The binder covers a mostly helical face of a MerR family transcriptional regulator from Vibrio, where leucines and small alanines form a nonpolar surface bordered by acidic side chains. All structures here are predictions, and each outcome is computed from them rather than measured.

Target sequence: MTISMTKTHPGMSIESGYPITISNLAKAADNSVHTVRNYLAEGLISAYSKTKGGYWLFDETALDRLTLIRAAMVAGLRLQDIKPLLSALVLPDHR

Starting binder: SEEEAKRKAEEYKKINKVLEPELKKTIAEVAKDFPEKAAAMQQVLDILQKNAKAGRPTEEQYSEALKAHIKLAKEEKKILQALKKAAESQ

Modelled complex:
Amino acid sequence: MTISMTKTHPGMSIESGYPITISNLAKAADNSVHTVRNYLAEGLISAYSKTKGGYWLFDETALDRLTLIRAAMVAGLRLQDIKPLLSALVLPDHR
Amino acid sequence: SEEEAKRKAEEYKKINKVLEPELKKTIAEVAKDFPEKAAAMQQVLDILQKNAKAGRPTEEQYSEALKAHIKLAKEEKKILQALKKAAESQ
Repeated sequence: MTISMTKTHPGMSIESGYPITISNLAKAADNSVHTVRNYLAEGLISAYSKTKGGYWLFDETALDRLTLIRAAMVAGLRLQDIKPLLSALVLPDHR
Repeated sequence: SEEEAKRKAEEYKKINKVLEPELKKTIAEVAKDFPEKAAAMQQVLDILQKNAKAGRPTEEQYSEALKAHIKLAKEEKKILQALKKAAESQ
């Protein structure tokens, strides 16, 4: 009989407090929750997981994407210009 | 093959070593007169570099992001410089 061991998710840091709720993500990014919800609906950010209670949870990559969107807008870019930059932040599907 | 994927990644790593200085040069040129815009452009680069070091994009995906940022930064630089010249001419 072979015993399988459950692994901790790589790339997640329990000490950093991730994954986080949409409210905490918005606070960390200095965005309204409304703005973050719109970005989620538009596909500009992605949730890490969903709890059994139906709440979306986000990891550090969502914060990085929000921060990039805000910085790009300050730099004078429009949302349509930002989308190609965001597509390059996709995690690799294969290693 | 795994060996082919490694070779492709190494080729893009070499490209990225050329693209990063090109972007930094453009940002530095913007910083001369538009430090807030330059700081924002640098923050975008910092986020891209952070994610690349974490292994989140492939080297090819990172190259495409750098190329896009370079193009957009150069376009914004031209606009900002034109606005500055217009303001100086009264």

The starting design is the first parent, the best design so far, from which each candidate is made and against which it is judged. Its second helix lies along the target's nonpolar surface, with a loop and the third helix adding contacts.

With M41F+L48T, the modelled interface deteriorates sharply. Both residues sit in binder helix 2, where M41 grazes target A75 and L48 grazes target L68 and L89. The candidate has no reliable docking arrangement, and such light contacts hardly explain why; the binder's own packing may be disturbed.

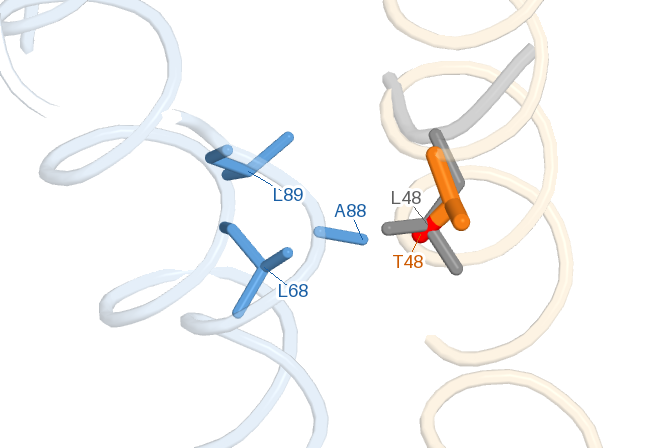
L48T near target L68, A88 and L89, with the old side chain gray, the new one orange and target residues blue. In every panel, a dashed line is a polar contact in that particular model; a bond that most other predictions lack is treated as absent in the text.

V44T+R56P also brings a steep deterioration, leaving the binder's position uncertain. In the parent, V44 nestles against target L68, A71 and A72, while R56 in the loop forms salt bridges with target E60 and D64. Threonine puts a hydroxyl into a nonpolar contact and proline removes the charge, so either could be costly.

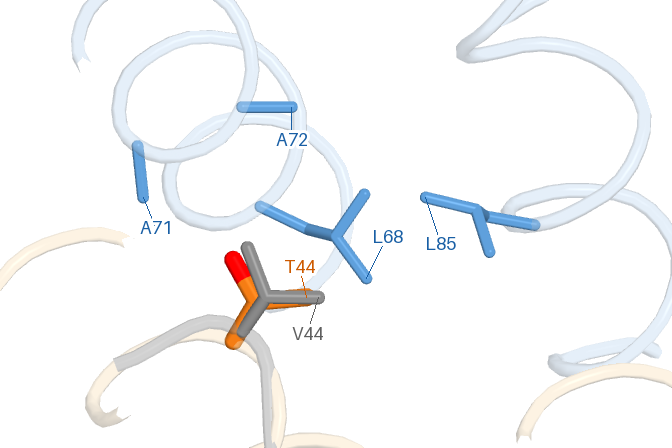
V44T, laid onto the parent's pose, with target L68, A71 and A72.

The modelled interface deteriorates greatly under Q43N+G55E+L72A, and no dependable complex emerges. Binder Q43 rests on target A71, and L72, in helix 3, on target L77 and D81. Shortening both probably sacrifices packing, although loop residue G55, without a lasting target contact, could matter for backbone flexibility.

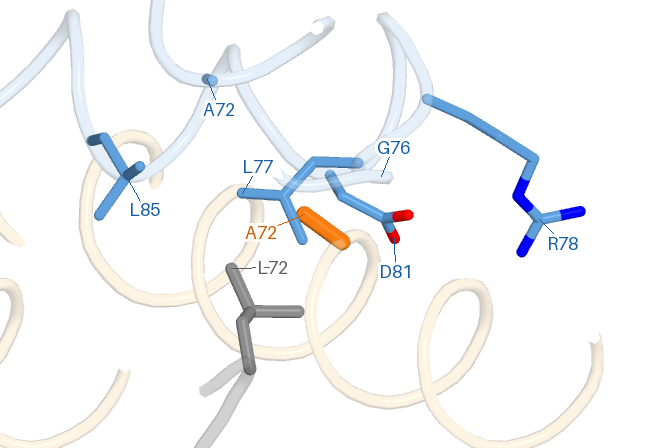
L72A, overlaid on the parent's pose, with target L77, D81 and L85.

M41V+G55L+E76H fares far worse than the parent and cannot be placed reliably. It shortens the side chain beside target A75, again replaces the loop glycine, and puts a ring where binder E76 lies against target G76. The old contacts single out no culprit.

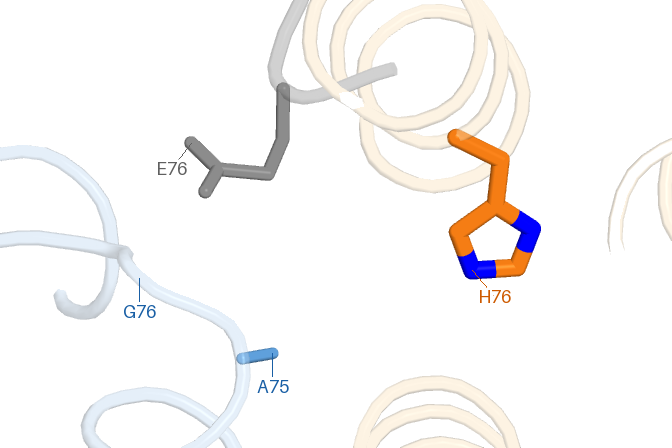
E76H, superimposed on the parent's pose, beside target A75 and G76.

A large deterioration follows K37E+E76D, with no trustworthy placement. Binder K37 donates a hydrogen bond to the backbone of target V74 and leans on target A75. Glutamate cannot donate that bond, and aspartate at binder position 76 has less reach toward target G76.

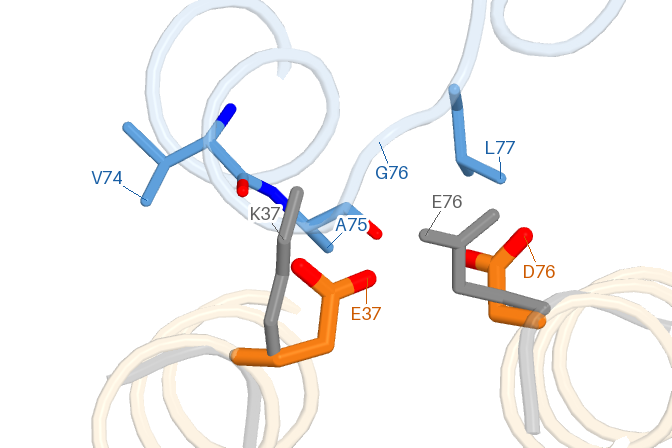
K37E+E76D, laid onto the parent's pose, with target V74, A75 and G76.

For K37I+A40M, too, the modelled interface deteriorates severely and the docking is unresolved. Isoleucine has no side-chain donor for the target's V74 backbone. Binder A40 fits against target V74 and A75, where the much longer methionine may crowd the helices apart.

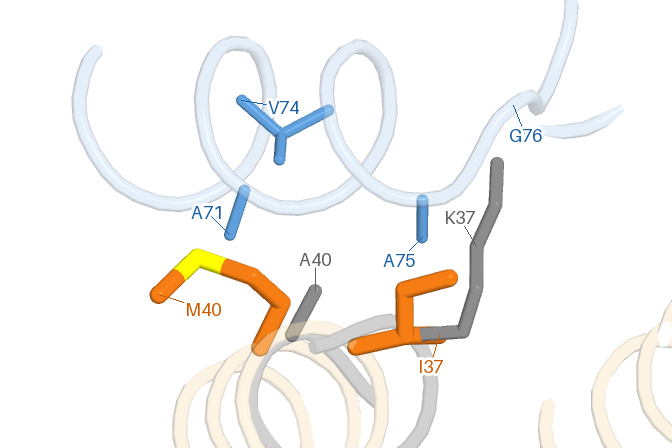
K37I+A40M near target A71, V74 and A75.

Q43K+E76Q plainly improves the modelled interface and becomes the parent. Binder K43 lies on target A71 as glutamine did, and Q76 still meets target G76, so these contacts do not explain the gain. Together the swaps make the binder more positive, which may suit a site with several acidic residues.

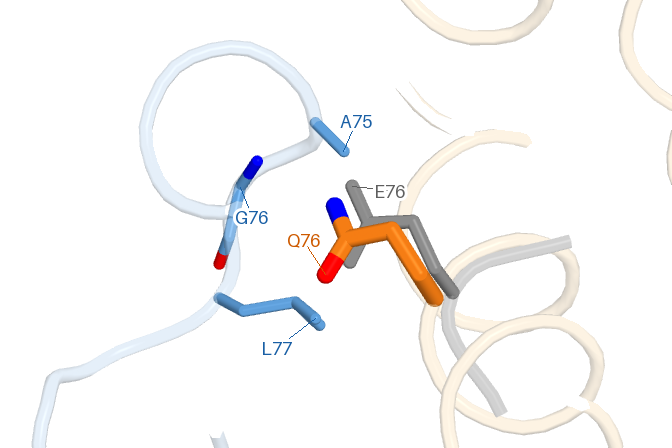
E76Q beside target A75, G76 and L77.

Made from this new parent, V44T+R56L causes a sharp deterioration and loses any well-defined docking. Leucine, like proline, cannot replace the salt bridges from binder R56 to target E60 and D64. Since threonine again faces target L68, A71 and A72, the costs of polarity at 44 and lost charge at 56 remain entangled.

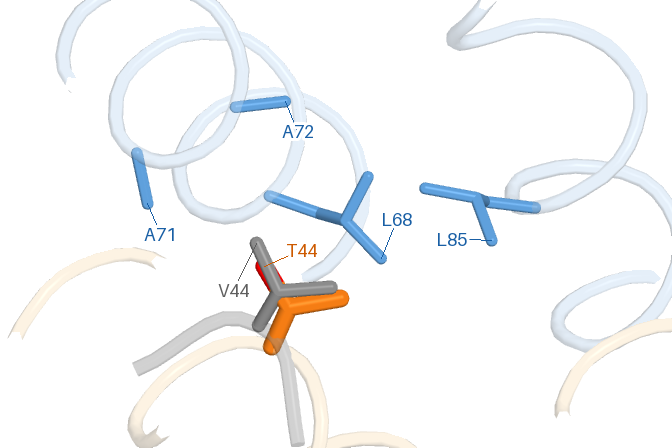
V44T, overlaid on the parent's pose, with target L68, A71 and A72.

With N51F+A65Q+Q76K, the modelled interface deteriorates heavily. Binder F51 touches target D64 and L89 but cannot make asparagine's hydrogen bond to D64. In helix 3, Q65 loses alanine's faint contacts with target L85 and A88, and K76 leaves target G76 to brush L85. The binder shifts, gaining some packing along helix 2 but losing K37's hydrogen bond and I47's contacts with target D64 and L89. The new packing apparently does not compensate.

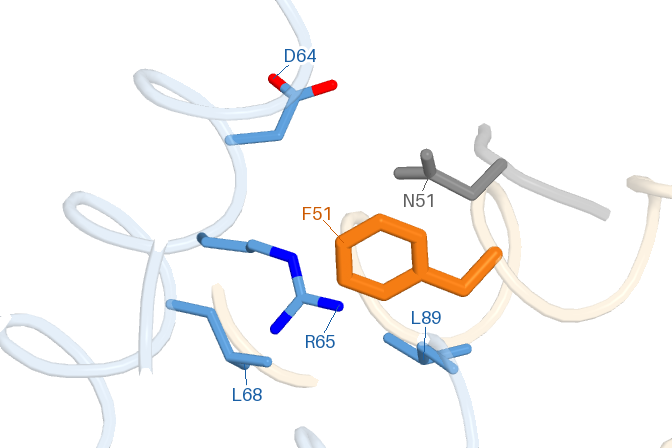
N51F among target D64, L68 and L89.

L72Q+Q76N sets the modelled interface far back, leaving no credible arrangement. The parent's L72 covers target L77, D81 and L85, a largely nonpolar patch that probably suits glutamine poorly. Asparagine also shortens the binder side chain that reaches target G76.

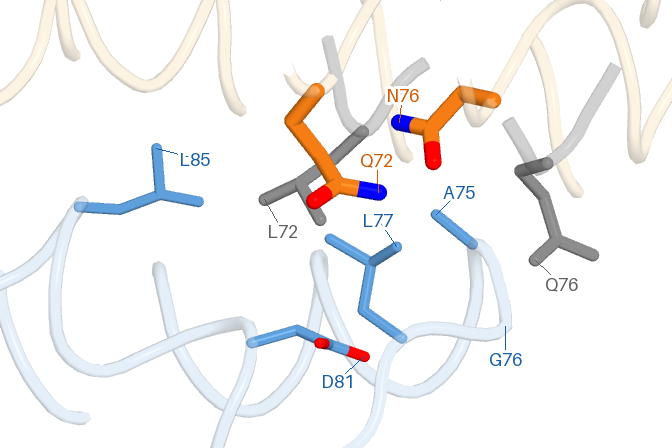
L72Q+Q76N, laid onto the parent's pose, with target G76, L77, D81 and L85.

The deterioration is again large for E36P+K37R+L48K, whose docking is uncertain. Proline may distort binder helix 2 beside target V74, and lysine brings charge to where L48 meets target L68. Arginine could still donate a hydrogen bond, but its fit at position 37 cannot be judged in this company.

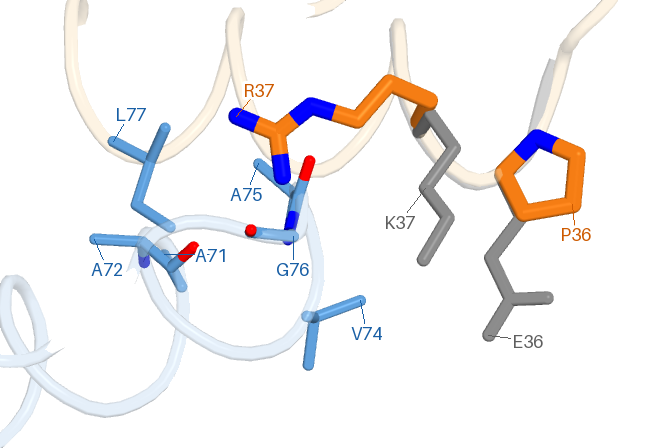
E36P+K37R, superimposed on the parent's pose, near target V74 and A75.

Under M41Q+Q61N, the modelled interface deteriorates plainly, though less drastically. Binder Q41 skims target A75 as methionine did, and N61 in helix 3 keeps a light touch on target A88 while adding one on S87. These small differences leave the loss unexplained.

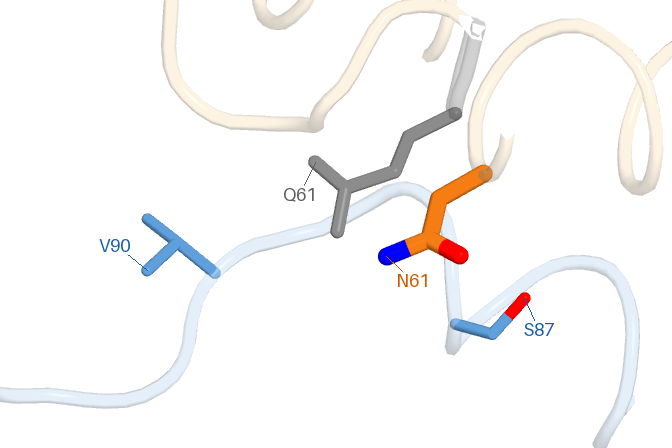
Q61N near target S87 and V90.

E36V+A65M+L72F produces a steep deterioration. Binder V36 still only grazes target V74, but M65 now presses on target A88 and L89, F72 adds target P84 to leucine's contacts, and R56 picks up target T61. Extra contact thus need not mean better fit; the larger side chains may sit awkwardly, although the contacts do not show this.

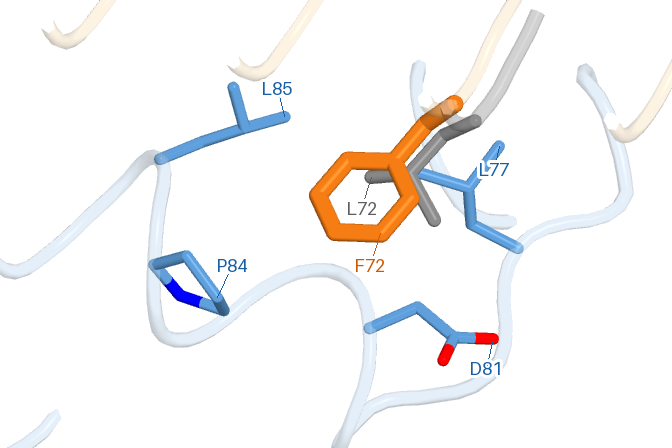
L72F against target L77, D81, P84 and L85.

The modelled interface clearly deteriorates with E36D+K50M+L72Y. Binder D36 remains marginal at target V74, M50 gives up lysine's salt bridges to target E60 and D64, and Y72 keeps target L77 and D81 but loses L85. Target D64 also loses its hydrogen bond from N51 and packing from I47. A new hydrogen bond from binder Q76 to the backbone of target G76 seems insufficient compensation.

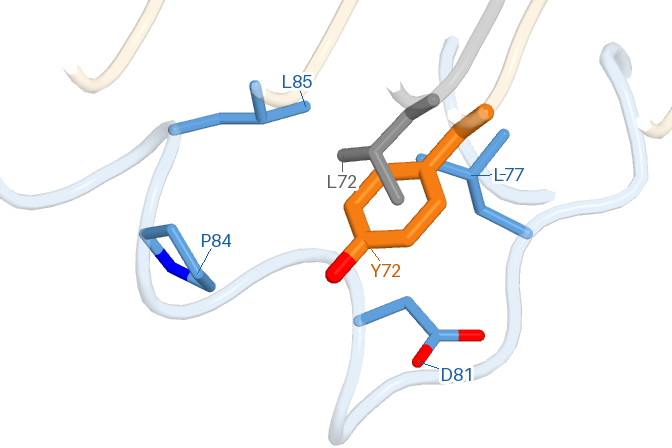
L72Y with target L77, D81, P84 and L85.

I47L+P57A leads to a major deterioration, with no settled position on the target. Binder I47 fits among target D64, T67, L68 and L89, while P57 rests on target A88. Leucine keeps the volume but moves the branch, and alanine loosens the loop, so either shape or rigidity may be at stake.

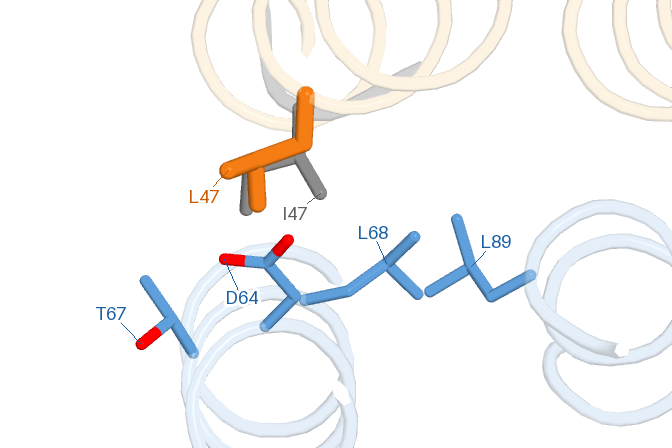
I47L, overlaid on the parent's pose, among target D64, T67, L68 and L89.

K37D+I47F likewise makes the modelled interface far worse and the docking unreliable. Aspartate cannot donate lysine's hydrogen bond to target V74, and phenylalanine may be too broad for the space isoleucine occupies beside target T67 and L68.

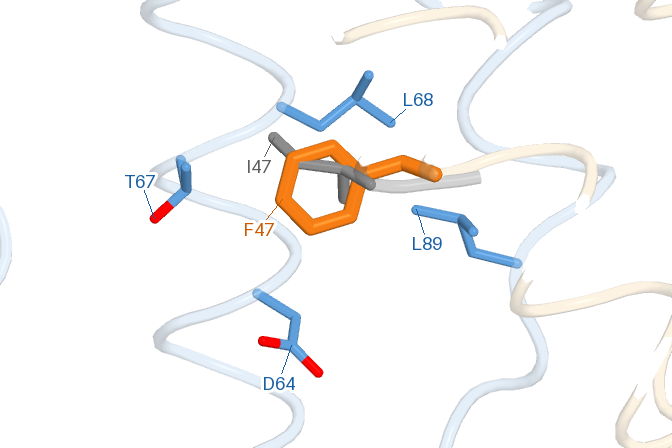
I47F among target D64, T67, L68 and L89.

With V30I+A68S+H69F, the modelled interface plainly improves, and all three swaps are kept. Binder F69 in helix 3 lies against target L85, which histidine only brushed. Binder I30 in helix 1 has no persistent target contact, and S68 grazes target P84 and L85 as alanine did. Binder M41 also settles onto target A75, and K50 adds packing on target D64. A nonpolar ring on leucine is a plausible source of the gain, but no candidate isolates it.

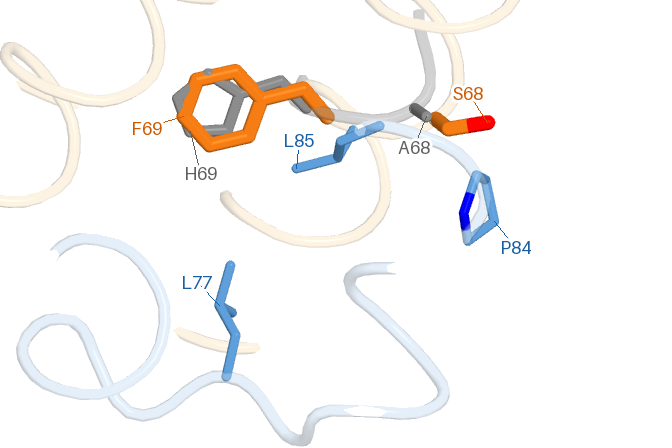
A68S+H69F near target L77, P84 and L85.

The best design overall carries V30I+Q43K+A68S+H69F+E76Q, and its confidently modelled interface is far better than that of the starting design.

Final binder: SEEEAKRKAEEYKKINKVLEPELKKTIAEIAKDFPEKAAAMQKVLDILQKNAKAGRPTEEQYSEALKSFIKLAKEQKKILQALKKAAESQ

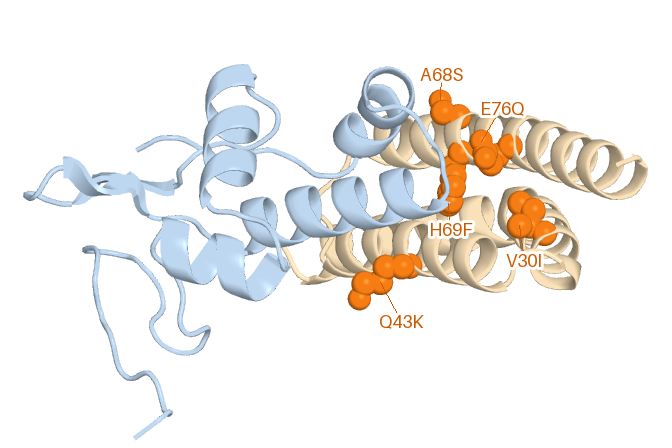
The final complex, with the target pale blue, the binder pale orange and side chains that differ from the start as orange spheres.

For this target, the predictions favor a helix with closely fitting nonpolar side chains: binder A40 against target V74 and A75, V44 against L68, A71 and A72, and I47 and L48 against L68. Polar residues secure its ends, with binder K37 donating to the target's V74 backbone, N51 bonding to target D64, and K50 and loop residue R56 pairing with target E60 and D64. Binder K43 covers target A71, while helix 3 offers F69 and L72 to target L85, and neutral Q76 to target G76 and L77.

The predictions disfavor designs that remove these donors and positive charges, put polar groups at binder positions 44 or 48, reshape I47, or replace L72 with something smaller, polar or aromatic. Because every candidate combines swaps, these preferences are inferences from groups of changes, and none is established for a single residue.